Interviewer: The target is an OmpA family protein from Rickettsiaceae, possibly one domain of it: MDIHKVVLLLVVFSLAGCSTKKSIKNINSAYEATREINKISIQDDLKEKAGDKVYFAFDKTDLSKDAKNVLKKQVEWLQNNPSVQAWIEGHSDEIGTKEYNLALGLKRAIAVSKFLIAQGIEKNRLTAISYGKEKPEILEHTKRSHQLNRRSVTIIVTDQAI

The starting design is a 93-residue minibinder: MSEEERYAARLFAILDRAASGAPGTDEREIKRELREVLEEADPDIQPPYVLAAFYRRGGGGDPDAAMARFEETVARAMRENSVDPLIEEIRKL

Here is the predicted structure of the unmutated complex.
């Protein structure tokens, strides 16, 4: 199945005349601002104490020694913060198709998730998500940018049931 | 919470309600809600979250199997012009 057909079908769903009024919520904006500030503070603590990113070689999903060292620190951090949940985001550079890179990103996120679980993190605290090539860290088209985009990112999420 | 996180949370909540079969679950309402959420998103944003939902509810198995299941389910949804294949598949997981 071509991912281009999937994208086209979803666009057709988007053309069903949906009103923008449904995207406007009667959510307390102060509540949202407070949750966002708290998330930023916790995320920064993760970055400072452990690091939030690990990187991959081209077309690879195996964890390097440096990646494992970061993830061991993330394990310690997650154990010291037992109430938090996290998304493990997988990303790729721009090379290849959208569907190939979606699968590659998923495998990267799963590799990180499995390492964390093997080190004692409960499976239900982690959600593997792949963005493929659709959310680059760096938009430039250089070899350096590609290296920075081949990554997994640990994102702390607030009180969201999955 | 980012816009994308809010989107994912809504999608996951709808899929959880569809899968749980909770008493008082309105099948037509779940289908309407799911269609609305999918229609609101940029088409490049939706696949990551649908795939994540399938992978998580499937117990975190083989990622190649999860991709194949996702692709087949989307193909069925396209052929039927319906969200029913998505709901049916998530309920198997």
């Amino acid at each position: 199945m071509d991912i281009h057909k999937v994208v086209l079908l979803l666009v057709v769903f988007s053309l069903a005349g949906c009103s923008t009024k449904k995207s406007i919520k009667n959510i307390n904006s102060a509540y949202e601002a407070t949750r966002e500030i708290n998330k930023i503070s916790i995320q920064d603590d993760l970055k400072e104490k452990a690091g939030d990113k690990v990187y991959f070689a081209f077309d690879k999903t195996d964890l390097s020694k440096d990646a494992k060292n970061v993830l061991k620190k993330q394990v310690e951090w997650l154990q010291n913060n037992p109430s938090v949940q996290a998304w493990i985001e997988g990303h790729s550079d721009e090379i290849g198709t959208k569907e190939y890179n979606l699968a590659l990103g998923l495998k990267r996120a799963i590799a990180v998730s499995k390492f964390l679980i093997a080190q004692g993190i409960e499976k239900n605290r982690l959600t593997a998500i792949s963005y493929g090539k659709e959310k680059p860290e760096i938009l430039e088209h250089t070899k350096r940018s590609h290296q920075l985009n081949r990554r997994s990112v640990t994102i702390i999420v607030t009180d969201q049931a999955i | 919470m980012s816009e994308e996180e809010r989107y994912a949370a809504r999608l996951f909540a709808i899929l959880d309600r569809a899968a749980s079969g909770a008493p008082g679950t309105d099948e037509r309402e779940i289908k309407r809600e799911l269609r609305e959420v999918l229609e609101e998103a940029d088409p490049d944003i939706q696949p990551p979250y649908v795939l994540a939902a399938f992978y998580r509810r499937g117990g975190g198995g083989d990622p190649d199997a999860a991709m194949a299941r996702f692709e087949e389910t989307v193909a069925r949804a396209m052929r039927e012009n319906s969200v029913d294949p998505l709901i049916e598949e998530i309920r198997k997981l």

What does the site look like?

Designer: The target offers strands bearing W87, T127 and I129, an adjoining helix bearing L102, L106 and I110, and several surrounding lysines. All structures and outcomes here are computed predictions, not measurements. Each trial is compared with the baseline, the best design so far.

Interviewer: The first trial changes the binder with Y49F and M78Q. What happens?

Designer: Y49 lies against the target's W87, I129 and Y131, hydrogen-bonding to Y131; M78 has no lasting contact. Predicted binding is improved, and both changes enter the baseline. F49 stays on W87 and I129, suggesting the ring matters more than the hydroxyl. Elsewhere, the binder's M67 gains E99 and its D44 loses a salt bridge to K98. Neither change can be credited alone.

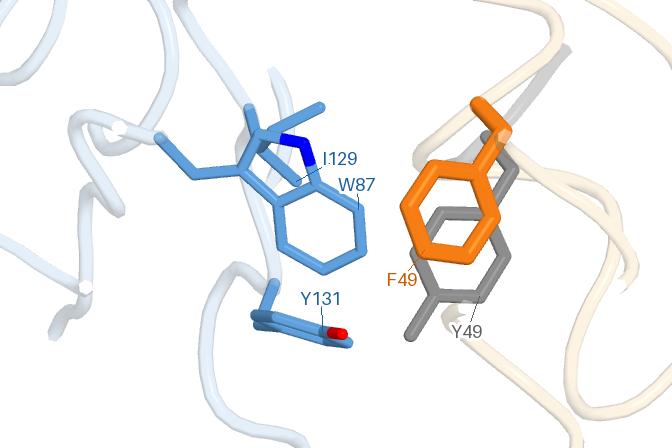
Y49F beside the target's W87, I129 and Y131, with the old side chain gray, the new one orange and target residues blue. Only one of the repeated predictions is pictured each time, with dashes for its possible hydrogen bonds; some don't hold up in repeat predictions, and the text doesn't count them.

Interviewer: What about R57L with P63I?

Designer: R57 makes no regular contact, while P63, in binder helix 4, rests on the target's L106, K107 and I110. Predicted binding is much weaker, with no reliable placement of the binder. Branched isoleucine may fit poorly where compact proline sat.

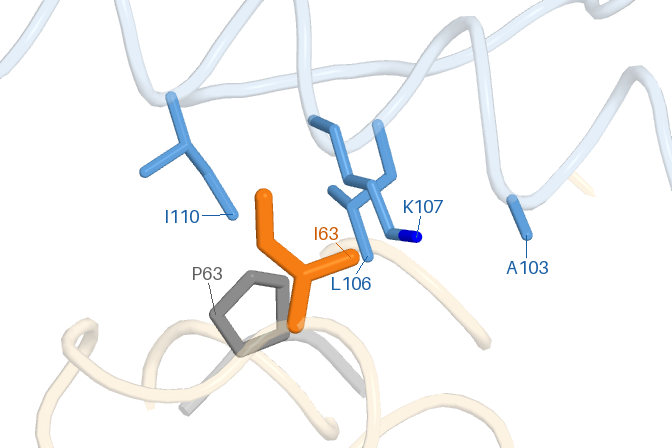
P63I near the target's A103, L106, K107 and I110.

Interviewer: And E4Q, E5D and M67Y?

Designer: E4 pairs with the target's K135, E5 pairs with K39 and touches W87, and M67 covers E99, L102 and A103. Together they are predicted to be very damaging, leaving the complex uncertain. Neutralizing one acid and shortening another could disrupt both salt bridges.

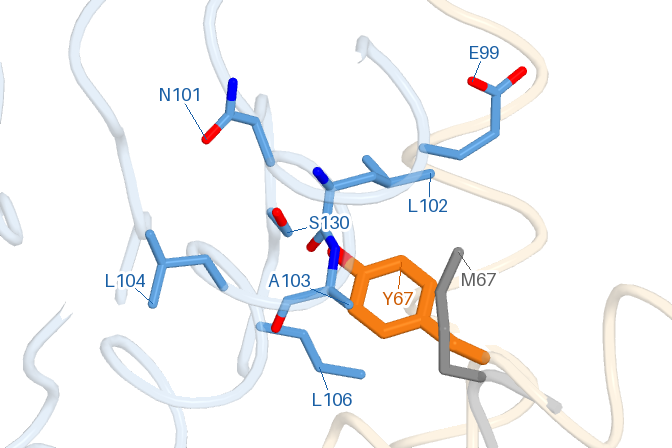
M67Y near the target's E99, L102 and A103.

Interviewer: How do G59E and D64E fare?

Designer: G59, in a binder loop, grazes the target's K123; D64 forms a salt bridge with K107. The variant is predicted to bind far more weakly, without a dependable arrangement. The loop may need glycine's flexibility, or the bridge aspartate's length.

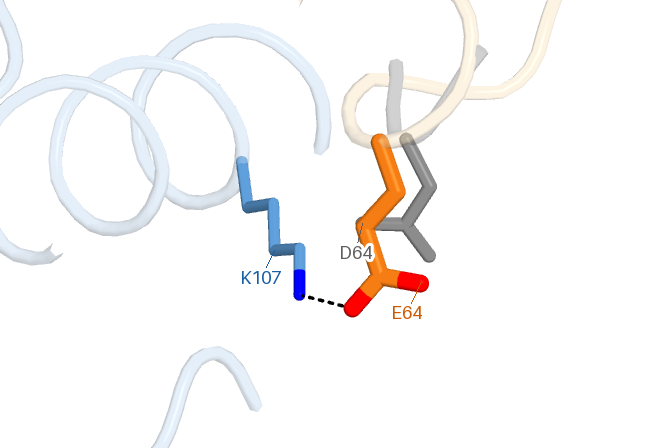
D64E beside the target's K107.

Interviewer: What does Q46A do alone?

Designer: Q46, in binder helix 3, has no consistent target contact. The change is predicted to be advantageous and is kept. A46 makes none either, though the binder's E4 now touches W87. The contacts hardly explain this; alanine may stabilize the helix.

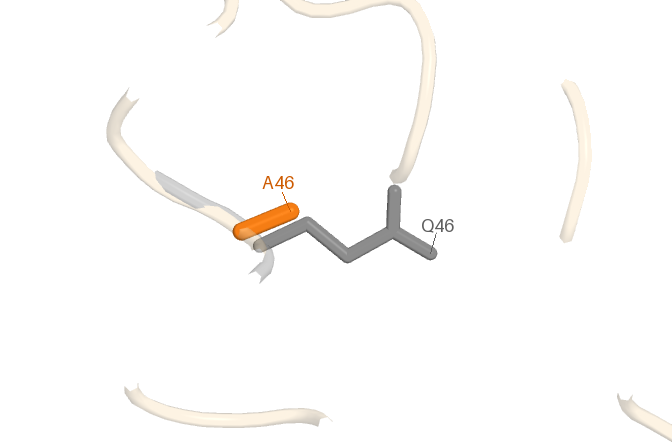
Q46A, with no target residue close enough to draw.

Interviewer: And F12E with F49H?

Designer: F12, initially against the target's I162, has no stable contact in this baseline; F49 lies on W87 and I129. Predicted binding is sharply reduced, and no convincing complex emerges. Polar replacements probably suit this hydrophobic patch poorly.

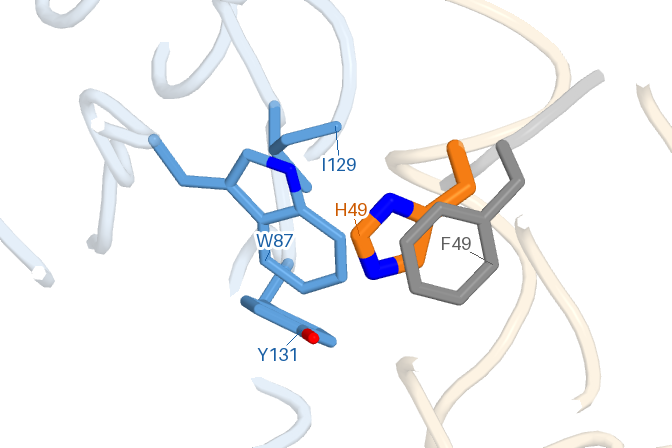
F49H beside the target's W87, I129 and Y131.

Interviewer: What about F12W, V50L and N81G?

Designer: None of the old residues holds a persistent contact. Predicted binding is stronger, so all three are carried forward. W12 reaches from helix 1 across the target's W87, T127, I129 and I162, while L50 and G81 remain unengaged. The larger ring is the likeliest contributor, though it is not tested alone.

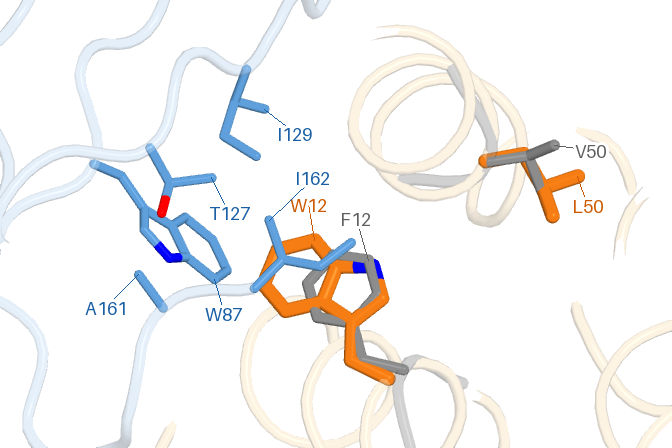
F12W and V50L, with the target's W87, T127, I129 and I162.

Interviewer: How about Y55I and D64M?

Designer: Y55 leans on the target's I110, and D64 pairs with K107. The pair is predicted to be highly damaging, and the binder's position becomes uncertain. Methionine cannot form the salt bridge, and isoleucine may lack tyrosine's reach.

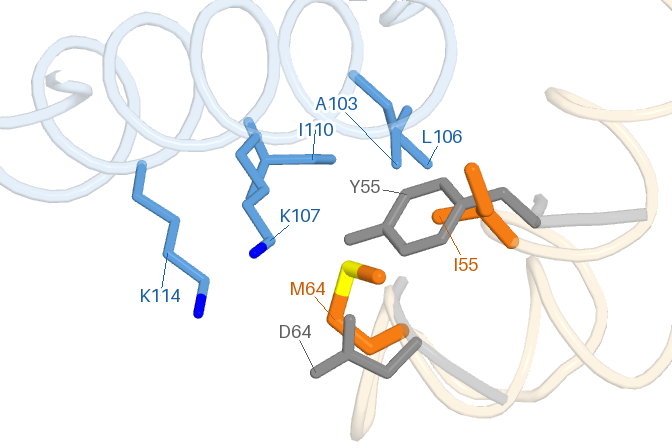
Y55I and D64M near the target's K107 and I110.

Interviewer: And E4Q, D64N and F70L?

Designer: E4 and D64 bridge to the target's K135 and K107; F70 brushes L102. Predicted binding is much weaker. The binder shifts, Q4 and L70 have no regular contacts, and N64 only skims A103 and K107. Amides resemble the acids in shape, so lost charge is a plausible cause.

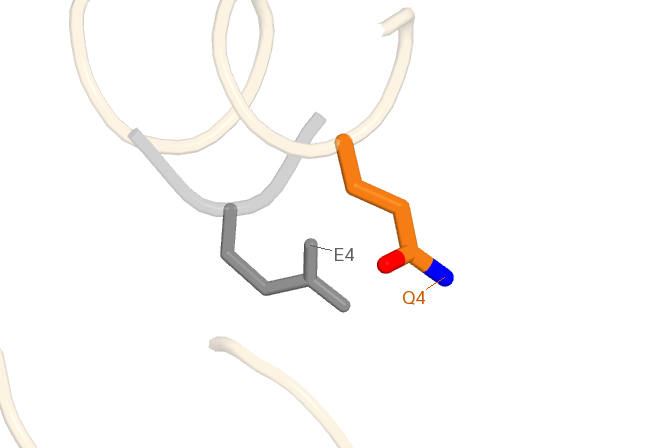
E4Q, with no target residue close enough to draw.

Interviewer: What does M67W do?

Designer: M67 sits against the target's E99, L102 and A103. The change is predicted to be tolerated, with binding about the same, and the baseline keeps methionine. W67 covers the same residues, while the binder's P63 loses L106. There appears to be room for bulk, so size alone is unlikely to explain the trial containing M67Y.

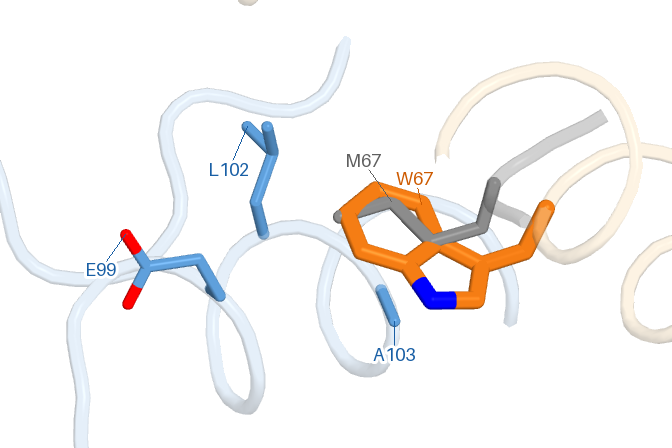
M67W against the target's E99, L102 and A103.

Interviewer: What about E5D with F49E?

Designer: E5 engages the target's K39 and W87, and F49 contacts W87 and I129. Predicted binding is greatly reduced, with no trustworthy placement. Aspartate may fall short of K39, and glutamate would put charge against hydrophobic side chains.

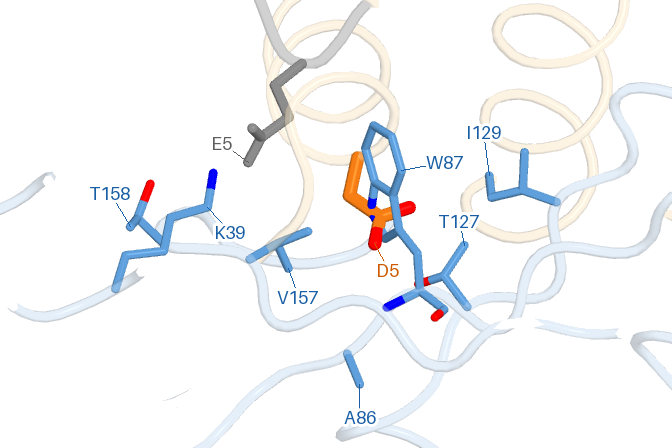
E5D near the target's K39 and W87.

Interviewer: And I45K with G60D?

Designer: Neither I45, in helix 3, nor G60, in a loop, has a lasting contact. This design is predicted to bind more tightly and becomes the baseline. D60 forms a salt bridge with the target's K123, K45 stays unengaged, and the binder's D44 now rests against E134. The new charge pair probably helps, although the changes are not separated.

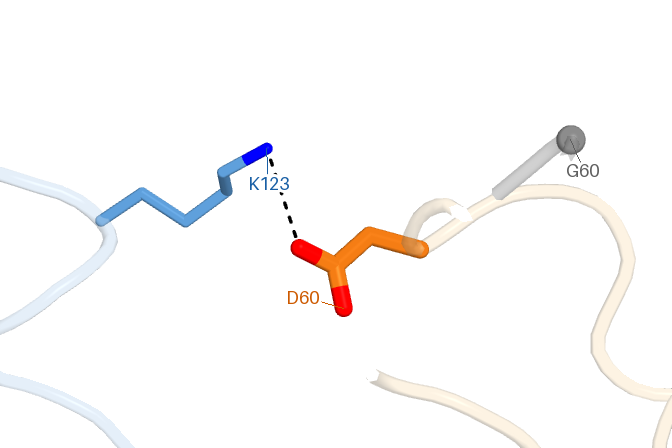
G60D beside the target's K123.

Interviewer: How do A8S and D44E fare?

Designer: A8 nestles against the target's W87. D44, bridging to K98 again, also lies beside the like-charged E134. Predicted binding is far weaker, and the complex is poorly defined. Serine adds polarity against the ring, and a longer acid might worsen repulsion from E134.

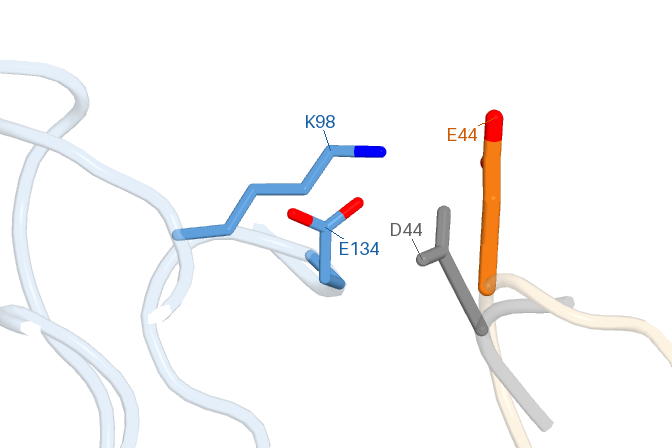
D44E near the target's K98 and E134.

Interviewer: And L51Q with A53L?

Designer: Both sit in helix 3, L51 against the target's L102 and L106, and A53 just reaching I162. They are predicted to be severely damaging, with no credible arrangement. Glutamine probably suits those leucines poorly, and leucine at 53 could cause crowding.

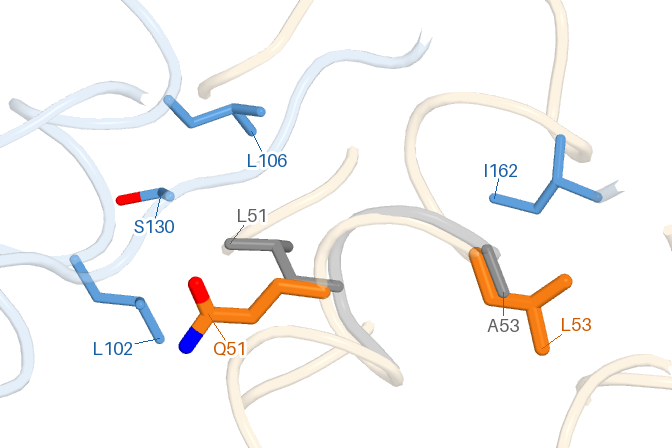
L51Q and A53L near the target's L102, L106 and I162.

Interviewer: What about W12R, P43M and D44N?

Designer: W12 spans the target's W87, T127, I129 and I162, P43 has no regular contact, and D44 meets K98 and E134. Predicted binding is greatly reduced. R12 hydrogen-bonds to the Q160 backbone and touches A161 and I162, leaving the strands. M43 stays unengaged, and N44 only grazes E134. The binder's L11 gains I162, but D60 loses its salt bridge and F49 loses a regained contact with Y131. Lost aromatic packing and charge pairing could both contribute.

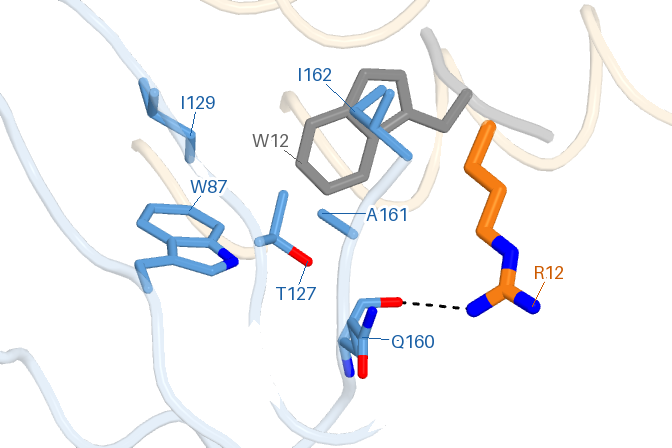
W12R among the target's W87, I129, Q160, A161 and I162.

Interviewer: And L51R, P63A and D64I?

Designer: The old residues all face one target helix: L51 on L102 and L106, P63 on L106, K107 and I110, and D64 paired with K107. The variant is predicted to bind much more weakly, and its placement is unreliable. Putting charge against leucines while removing the acid beside a lysine probably mismatches both surfaces.

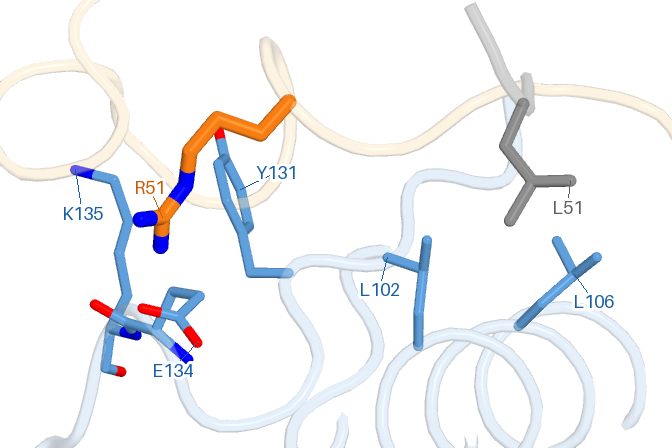
L51R near the target's L102 and L106.

Interviewer: What about D44E, L51V and R56K?

Designer: D44 meets the target's K98 and E134, and L51 contacts L102 and L106. R56 hydrogen-bonds to the L126 backbone and touches I162. Predicted binding is much weaker, and the binder shifts. E44 keeps the K98 bridge and V51 still touches both leucines, but K56 disengages and D60 loses its bridge. Lysine may be unable to reproduce arginine's hydrogen bonding, though the other changes could share responsibility.

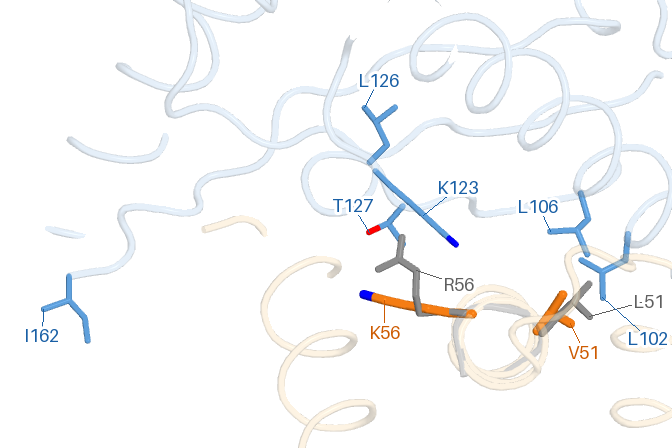
R56K and L51V near the target's L102, L106, L126 and I162.

Interviewer: Which design comes out best?

Designer: The one carrying F12W, I45K, Q46A, Y49F, V50L, G60D, M78Q and N81G. It has a confidently modelled interface and is predicted to bind far more tightly than the start: MSEEERYAARLWAILDRAASGAPGTDEREIKRELREVLEEADPDKAPPFLLAAFYRRGGDGDPDAAMARFEETVARAQREGSVDPLIEEIRKL

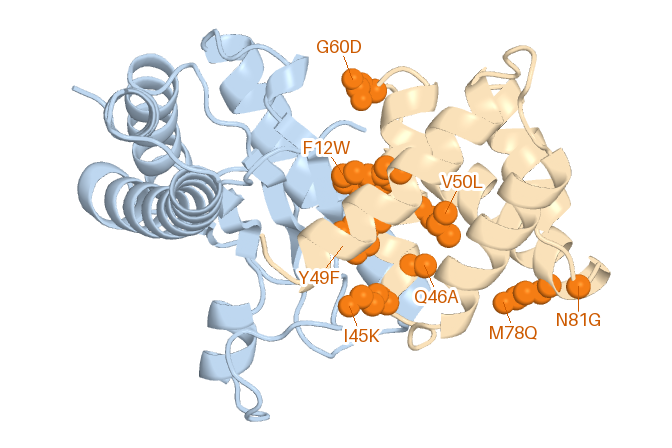
The final complex, with the target pale blue, the binder pale orange and side chains differing from the start as orange spheres.

Interviewer: So what does this target want from a binder?

Designer: The predictions favor a hydrophobic center edged with acids. On the binder, that means aromatic W12 and F49 over the target's W87 and I129, with small A8 alongside. L51, Y55, P63 and M67 cover the target helix bearing L102, L106 and I110, and position 67 also accepts tryptophan. R56 supplies a hydrogen bond to the target's backbone.

Around them, the binder's E4, E5, D44, D60 and D64 pair with the target's K135, K39, K98, K123 and K107, respectively. The predictions argue against polar or charged residues at binder positions 12, 49 and 51, and against neutralizing the acids or altering their length. Most of that evidence comes from combined changes, so the overall pattern is firmer than the case for any single residue.